# Designing a minibinder against a Brevundimonas RelE/ParE family toxin

An arginine projects from a helix of the target, placing a positive charge beside a stretch of nonpolar side chains. The target is a type II toxin-antitoxin system RelE/ParE family toxin from Brevundimonas. Every structure and outcome here is computed by a predictive model rather than measured.

Target sequence: MAVLIVVAQTAAFTAQARAEGMTEAEITTAINIIAANPTGGVSLGGGLYKVRVPREGSGKSGGYRVVTLYVSDNAPVVLLAVLSKSNAANFTPRALAAMKDVAKTLKSGMRP

Starting binder: EEEELGEGETAEERQERLERLLKRVLKKIEFDPYIVNQNSSEAEARLRVPWEELAEELLSGASPETRERVRRQLEWVRRMEARAAQ

Predicted complex (target, then binder):
């Protein structure tokens, strides 16, 4: 019996995944990890989660950090951003603020 | 590390681009939605699929509750995109 959920990529996630060199297989893996447990990442508050996604290859500095928005089953899990660990340790405060602004706008559309 | 990025963007420049891309989302809300199986053993095998093509087959094998959830989530996407276009 299939249990299904919608995962929605934003243009920001898509462009950044390409810039980070994230393959289609790695994007699929990220989507599957996130869909399996939409609240399973590190909570950033307000329905935002930071999810670690493995990068293929046994090299060092691997892995990606993906930021998602998930509030309830009335809206999809939204993929907002991605960054590889080899390029930066964490998102900057300005990038996080921009993600929170998007989250606020999207959450206002989730009114009952 | 040997075959590094050809474009030469710094980490700071990448995050500045991300900030700009996120601000563009606020001006034009567009999504690429996927219907995904939450079962962990099959989650690795599921891939993003245009929802028009697979909705009937995927939804026919799911419970009524799952079907309604997916429909609500897809309707939300359509509504958010429609409001942003106006």
């Amino acid at each position: 019996m299939a249990v299904l959920i919608v995962v929605a990529q934003t243009a920001a996630f898509t462009a950044q995944a390409r810039a980070e060199g994230m393959t289609e297989a790695e994007i699929t893996t990220a989507i599957n990890i996130i869909a399996a447990n939409p609240t399973g990442g590190v909570s950033l508050g307000g329905g935002l989660y930071k999810v670690r996604v493995p990068r293929e290859g046994s090299g060092k500095s691997g892995g990606y950090r993906v930021v998602t928005l998930y509030v309830s089953d009335n809206a999809p899990v939204v993929l907002l951003a991605v960054l590889s660990k080899s390029n930066a340790a964490n998102f900057t405060p300005r990038a996080l603020a921009a993600m929170k602004d998007v989250a606020k706008t999207l959450k206002s559309g989730m009114r009952p | 590390e040997e075959e590094e990025l050809g474009e030469g963007e710094t980490a700071e420049e990448r995050q500045e681009r991300l900030e700009r891309l996120l601000k563009r989302v606020l001006k034009k809300i567009e999504f690429d939605p996927y219907i995904v199986n939450q079962n962990s053993s099959e989650a690795e095998a599921r891939l993003r699929v245009p929802w028009e093509e697979l909705a009937e087959e995927l939804l026919s094998g799911a419970s009524p509750e799952t079907r309604e959830r997916v429909r609500r989530q897809l309707e939300w996407v359509r509504r958010m995109e429609a409001r942003a276009a106006q």

The 86-residue binder pairs its first strand with the target's N-terminal strand and rests its first and third helices against the target. Each variant alters the incumbent, the best binder so far.

1. What happens on changing aspartate 32 to threonine and tryptophan 76 to phenylalanine? Prediction: The modelled interface improves, and both changes carry forward. In the first strand, Thr32 keeps the backbone pairing with target Gln9. In the third helix, Phe76 still lies against target Ala75, Pro76, Leu106 and Met110, and touches Gly109 instead of hydrogen bonding to it. Threonine's preference for strands or the smaller ring's fit could be responsible.

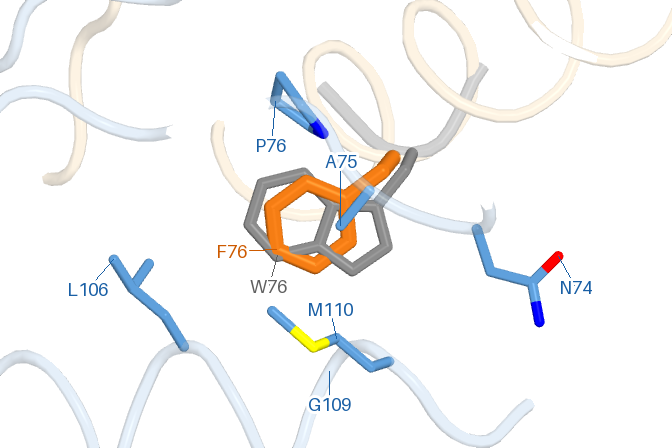
Tryptophan 76 (gray) to phenylalanine (orange), with target Pro76, Leu106 and Met110 in blue. Throughout, dashed lines are the polar contacts of just the one model drawn; some don't hold up in repeat predictions, and the text doesn't count them.

2. How about tyrosine 34 to phenylalanine with threonine 66 to serine? Prediction: Computed binding holds level, and the incumbent stays. The first-strand ring loses its hydrogen bond to target Gln9 but still covers Gln9 and Ile31. In the third helix, Ser66 trades contact with target Val3 for a hydrogen bond to the Leu4 backbone.

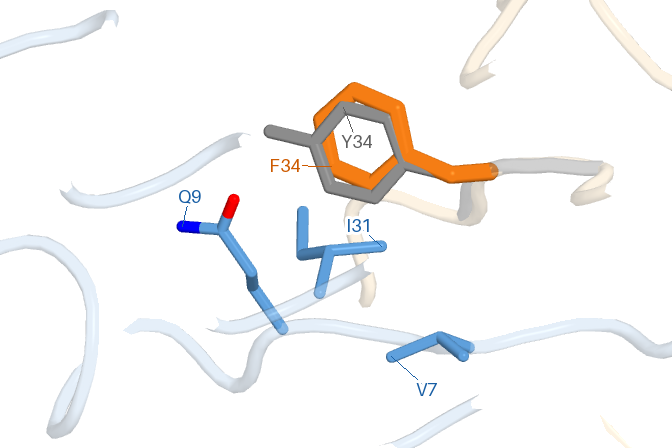
Tyrosine 34 to phenylalanine, beside target Val7, Gln9 and Ile31.

3. What follows from leucine 18 to isoleucine and arginine 46 to glutamine? Prediction: The predicted effect is neutral, so neither is kept. In the first helix, Ile18 retains target Gln16 and Phe91 but loses Ala81. Position 46, in the second strand, merely grazes the target, at Thr28 before and Asn32 after.

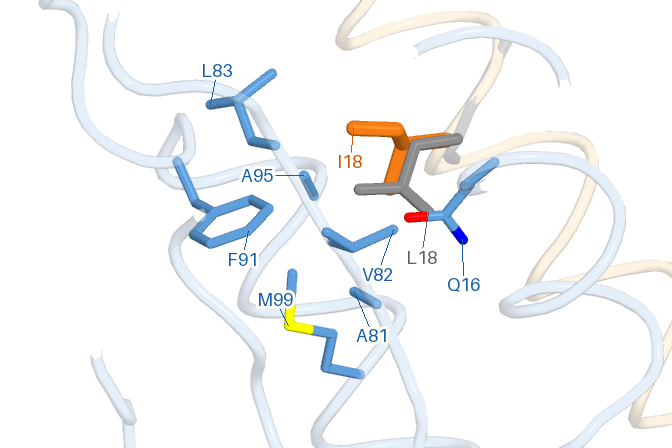
Leucine 18 to isoleucine, among target Gln16, Ala81 and Phe91.

4. What does alanine 43 to isoleucine do in the second strand? Prediction: Computed binding goes up, giving a new incumbent. Alanine only brushes target Asn32, whereas isoleucine reaches Thr28 and Ile31 and hydrogen bonds to Asn32 through its backbone. The larger nonpolar side chain probably anchors the strand against this target helix.

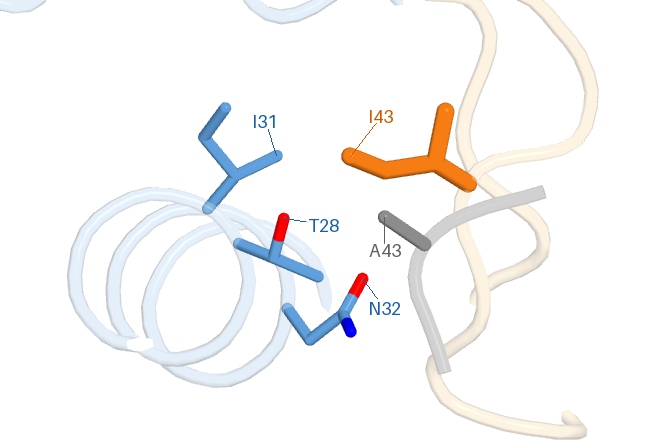
Alanine 43 to isoleucine, facing target Thr28, Ile31 and Asn32.

5. And asparagine 39 to lysine, in the loop between the strands? Prediction: The variant roughly ties by the score and is set aside. Lysine still touches target Val3 but drops the hydrogen bond to its backbone, suggesting that this bond contributes little.

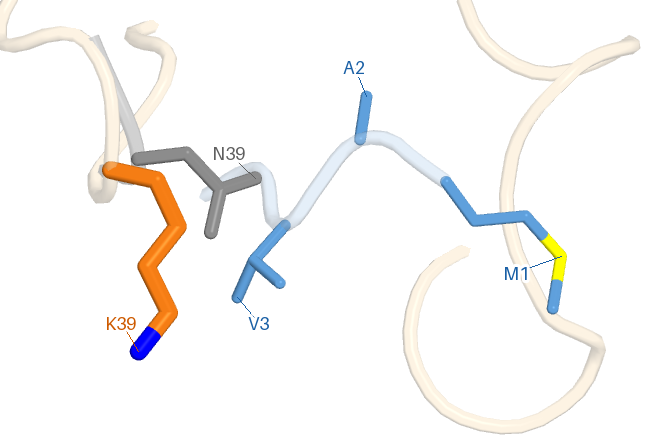
Asparagine 39 to lysine, near target Met1, Ala2 and Val3.

6. How does the third helix take arginine 69 to tyrosine? Prediction: The modelled interface deteriorates sharply, and the incumbent stands. Tyrosine contacts target Leu4, Ile5 and Asp73 and hydrogen bonds to target Tyr70. That apparently cannot replace arginine's salt bridge with Asp73 and hydrogen bond to the Leu4 backbone.

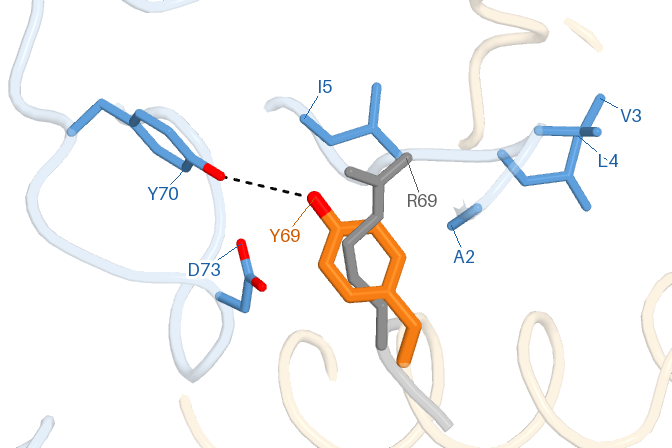
Arginine 69 to tyrosine, with target Leu4, Tyr70 and Asp73.

7. What of serine 41 to glycine together with arginine 69 to glutamine? Prediction: The pair is predicted to destabilize the complex and is dropped. In the second strand, Gly41 keeps its backbone bond to target Asn32. Gln69 still bonds to target Leu4 but loses the Ile5 contact and Asp73 salt bridge, although binder Arg72 now bridges to that aspartate. The missing charge or glycine's flexibility may be the cost.

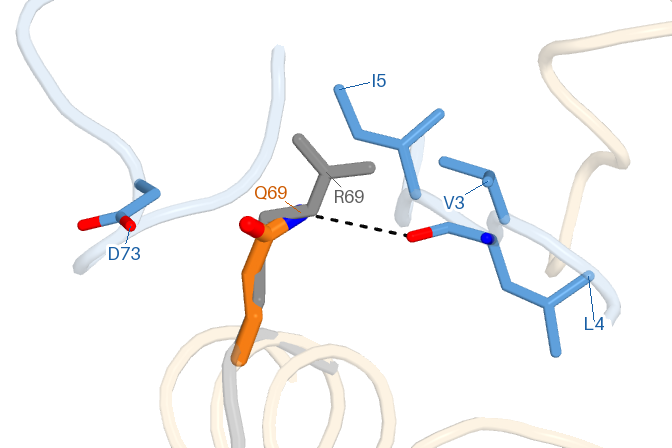
Arginine 69 to glutamine, beside target Leu4, Ile5 and Asp73.

8. Where does isoleucine 35 to methionine lead? Prediction: Computed binding is essentially unchanged, and isoleucine stays. This first-strand side chain goes from resting on target Leu4 to skimming Leu4 and Ile5, so close packing here seems dispensable.

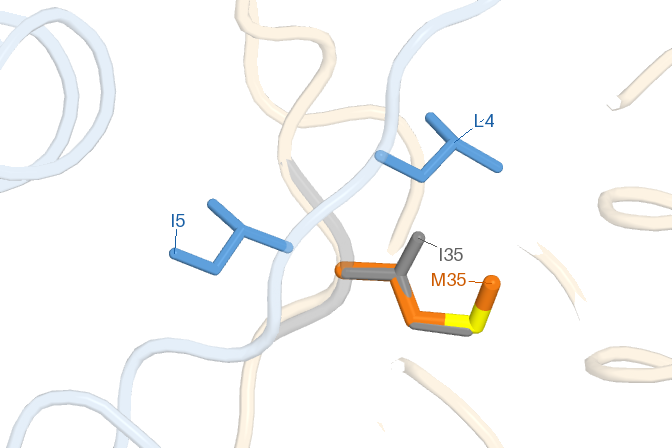
Isoleucine 35 to methionine, next to target Leu4 and Ile5.

9. What comes of isoleucine 43 to glutamine? Prediction: The variant is inferior by the score and is discarded. Glutamine finds no lasting partner where isoleucine holds target Thr28, Ile31 and Asn32, and binder Ser41 also loses its bond to Asn32. A polar side chain appears poorly matched to this patch.

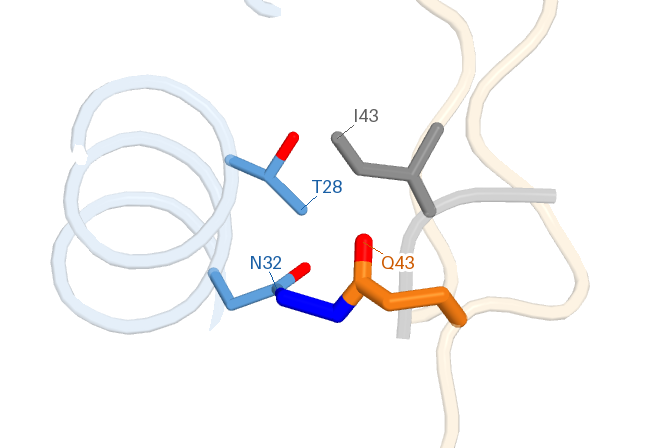
Isoleucine 43 to glutamine near target Thr28 and Asn32, with the old binder overlaid on the new pose.

10. How does the first helix respond to glutamine 15 to asparagine and valine 25 to phenylalanine? Prediction: The predicted effect is positive, and both join the incumbent. Asn15 preserves the hydrogen bonds to the backbones of target Asn90 and Thr92 while exchanging contact with Leu83 for Ala95. Phe25 keeps target Val102 and shifts from Ala12 to Thr10. Binder Arg14 also gains hydrogen bonds to target Gln16 and Ser84. The helix may sit more snugly, but neither change can be credited alone.

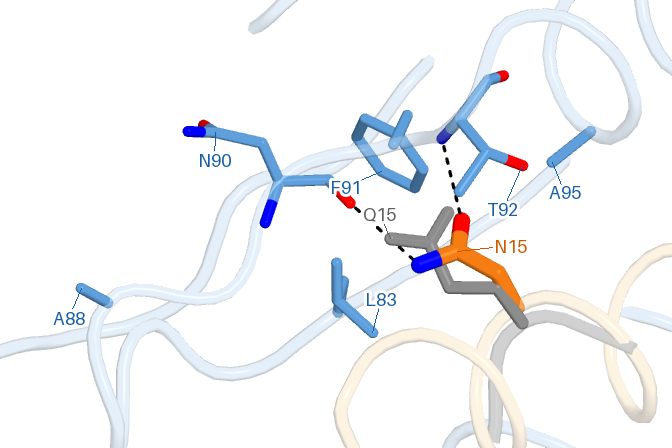
Glutamine 15 to asparagine, with target Asn90, Phe91, Thr92 and Ala95.

11. What about arginine 79 to lysine, in the third helix? Prediction: The modelled interface is about as good as before, so arginine remains. Both side chains donate a hydrogen bond to the backbone of target Gly109, and lysine's added packing there brings no evident benefit.

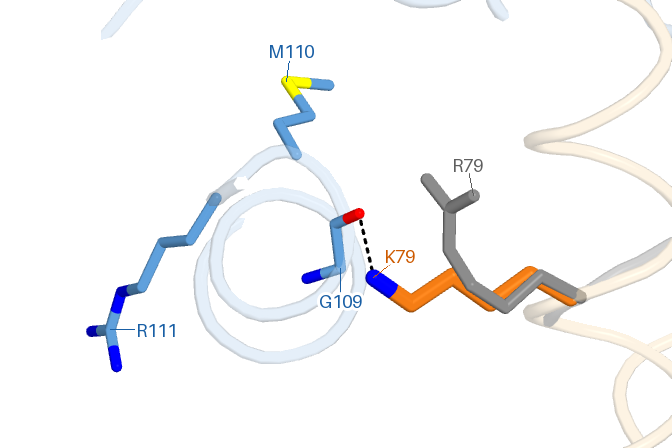
Arginine 79 to lysine, near target Gly109, Met110 and Arg111.

12. What results from glutamate 30 to lysine plus arginine 69 to lysine? Prediction: Computed binding holds steady, and the incumbent is retained. Loop position 30 pairs with target Ala11 through backbone atoms either way. Lys69 keeps the bond to target Leu4 and touches Asp73, though the salt bridge and Ile5 contact disappear. A flexible, positive side chain may matter more than that particular bridge.

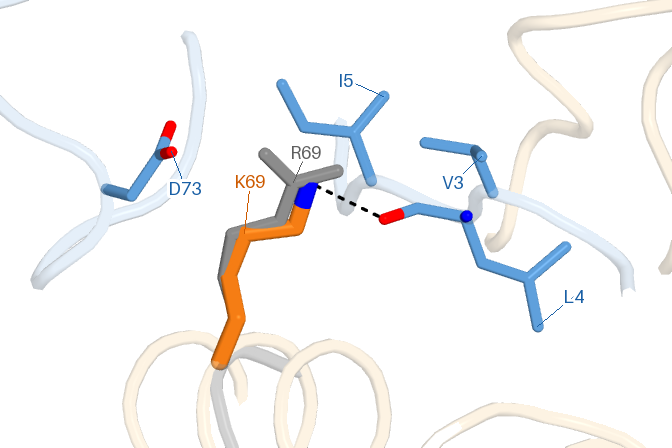
Arginine 69 to lysine, alongside target Leu4, Ile5 and Asp73.

13. How do phenylalanine 31 to methionine and valine 77 to methionine fare? Prediction: Computed binding goes down, and neither is adopted. In the first strand, Met31 keeps target Ala8 and Thr10 but loses Val78. In the third helix, Met77 presses on target Ala8 and Pro76, which valine scarcely reaches. Losing the ring may outweigh that gain, though the two effects are not separated.

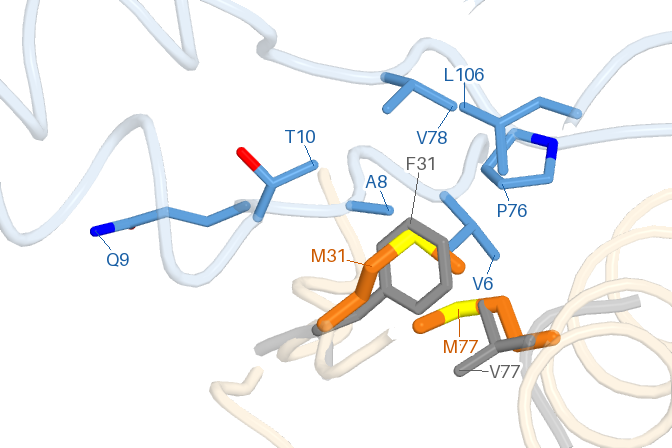
Phenylalanine 31 and valine 77 to methionine, around target Ala8, Thr10, Pro76 and Val78.

14. What happens with isoleucine 43 to glutamate and glutamate 44 to alanine? Prediction: The predicted effect is negative, leaving the incumbent in place. Glu43 gives up the hold on target Thr28, Ile31 and Asn32, while position 44 only moves its glancing contact from target Leu4 to Asn32. As with glutamine at 43, lost nonpolar packing is the likely cause.

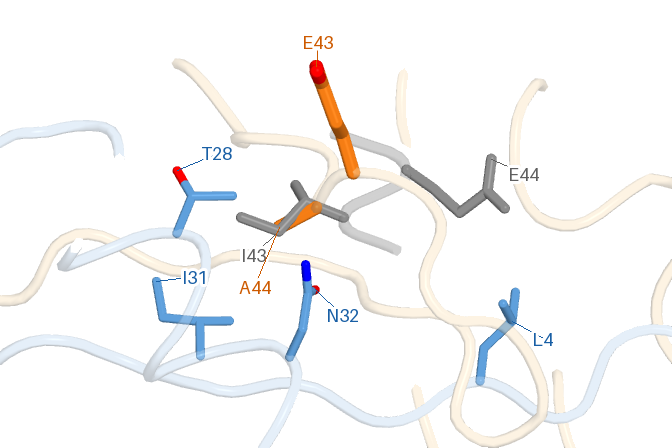
Isoleucine 43 to glutamate and glutamate 44 to alanine, with target Leu4, Thr28, Ile31 and Asn32.

15. And glutamate 19 to lysine with glutamine 73 to leucine? Prediction: The variant is far inferior by the score and is rejected. The binder cannot be placed reliably, so its new contacts are unknown. In the incumbent, first-helix Glu19 forms a salt bridge with target Arg94, and third-helix Gln73 hydrogen bonds to the backbones of target Val6 and Ala75. Lysine could repel the arginine, and leucine's side chain cannot make those bonds; either might explain the result.

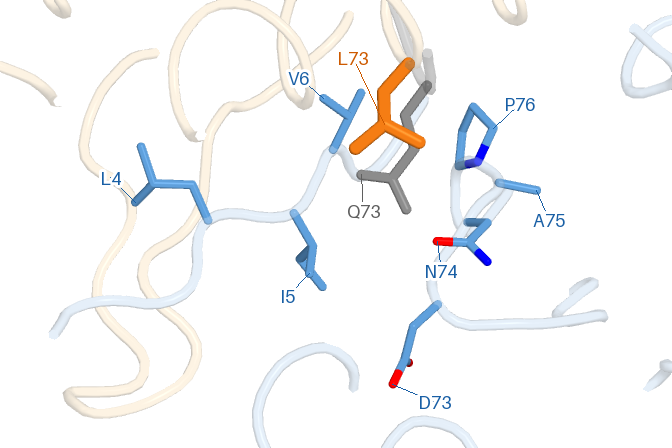
Glutamine 73 to leucine, among target Val6, Ala75 and Pro76.

16. What does asparagine 37 to glutamine do in the first strand? Prediction: The modelled interface deteriorates, so asparagine stays. Both residues lie against target Leu4. Elsewhere contacts come and go, with binder Ile43 losing its bond to target Asn32, but they offer no clear explanation.

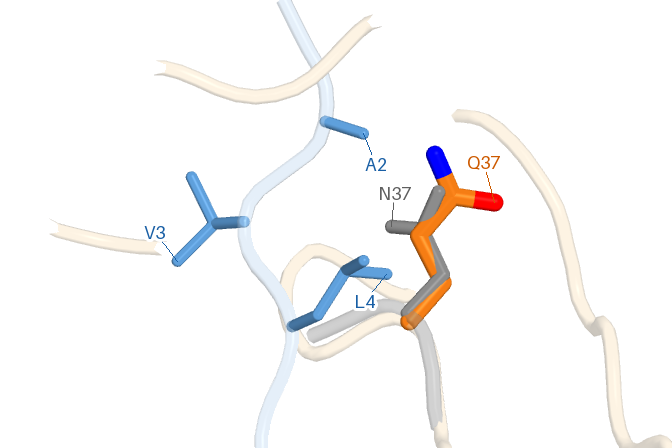
Asparagine 37 to glutamine, beside target Ala2, Val3 and Leu4.

The best design is variant 10, carrying Asn15, Phe25, Thr32, Ile43 and Phe76. It is far superior to the start by the score, and its interface is predicted with confidence.

Final binder: EEEELGEGETAEERNERLERLLKRFLKKIEFTPYIVNQNSSEIEARLRVPWEELAEELLSGASPETRERVRRQLEFVRRMEARAAQ

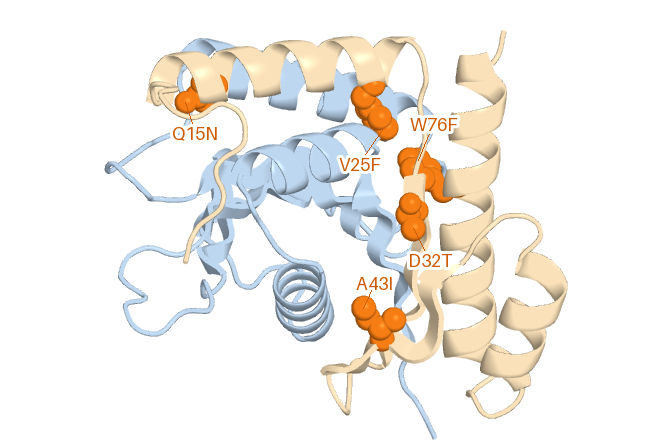
The final complex, with the target pale blue, the binder pale orange and the changed side chains as orange spheres.

What does this target want from a binder? The predictions favor backbone pairing from binder positions 30, 32, 34, 36 and 38 along target Ala11 to Val3, flanked by nonpolar packing. That packing comes from binder Leu18, Leu22, Phe25 and Leu26 in the first helix, aromatic rings at 31, 34 and 76, and Ile43, the only gain traced to a single change. Among polar side chains, they favor binder Glu19 opposite target Arg94, amides at 15 and 73 that reach the target backbone, and arginine or lysine at 69 near target Asp73.

They disfavor polar residues at binder position 43, tyrosine at 69 and glutamine at 37. On the weaker evidence of paired changes, they also caution against glutamine at 69, removing the ring at 31, reversing the charge at 19 and making 73 nonpolar.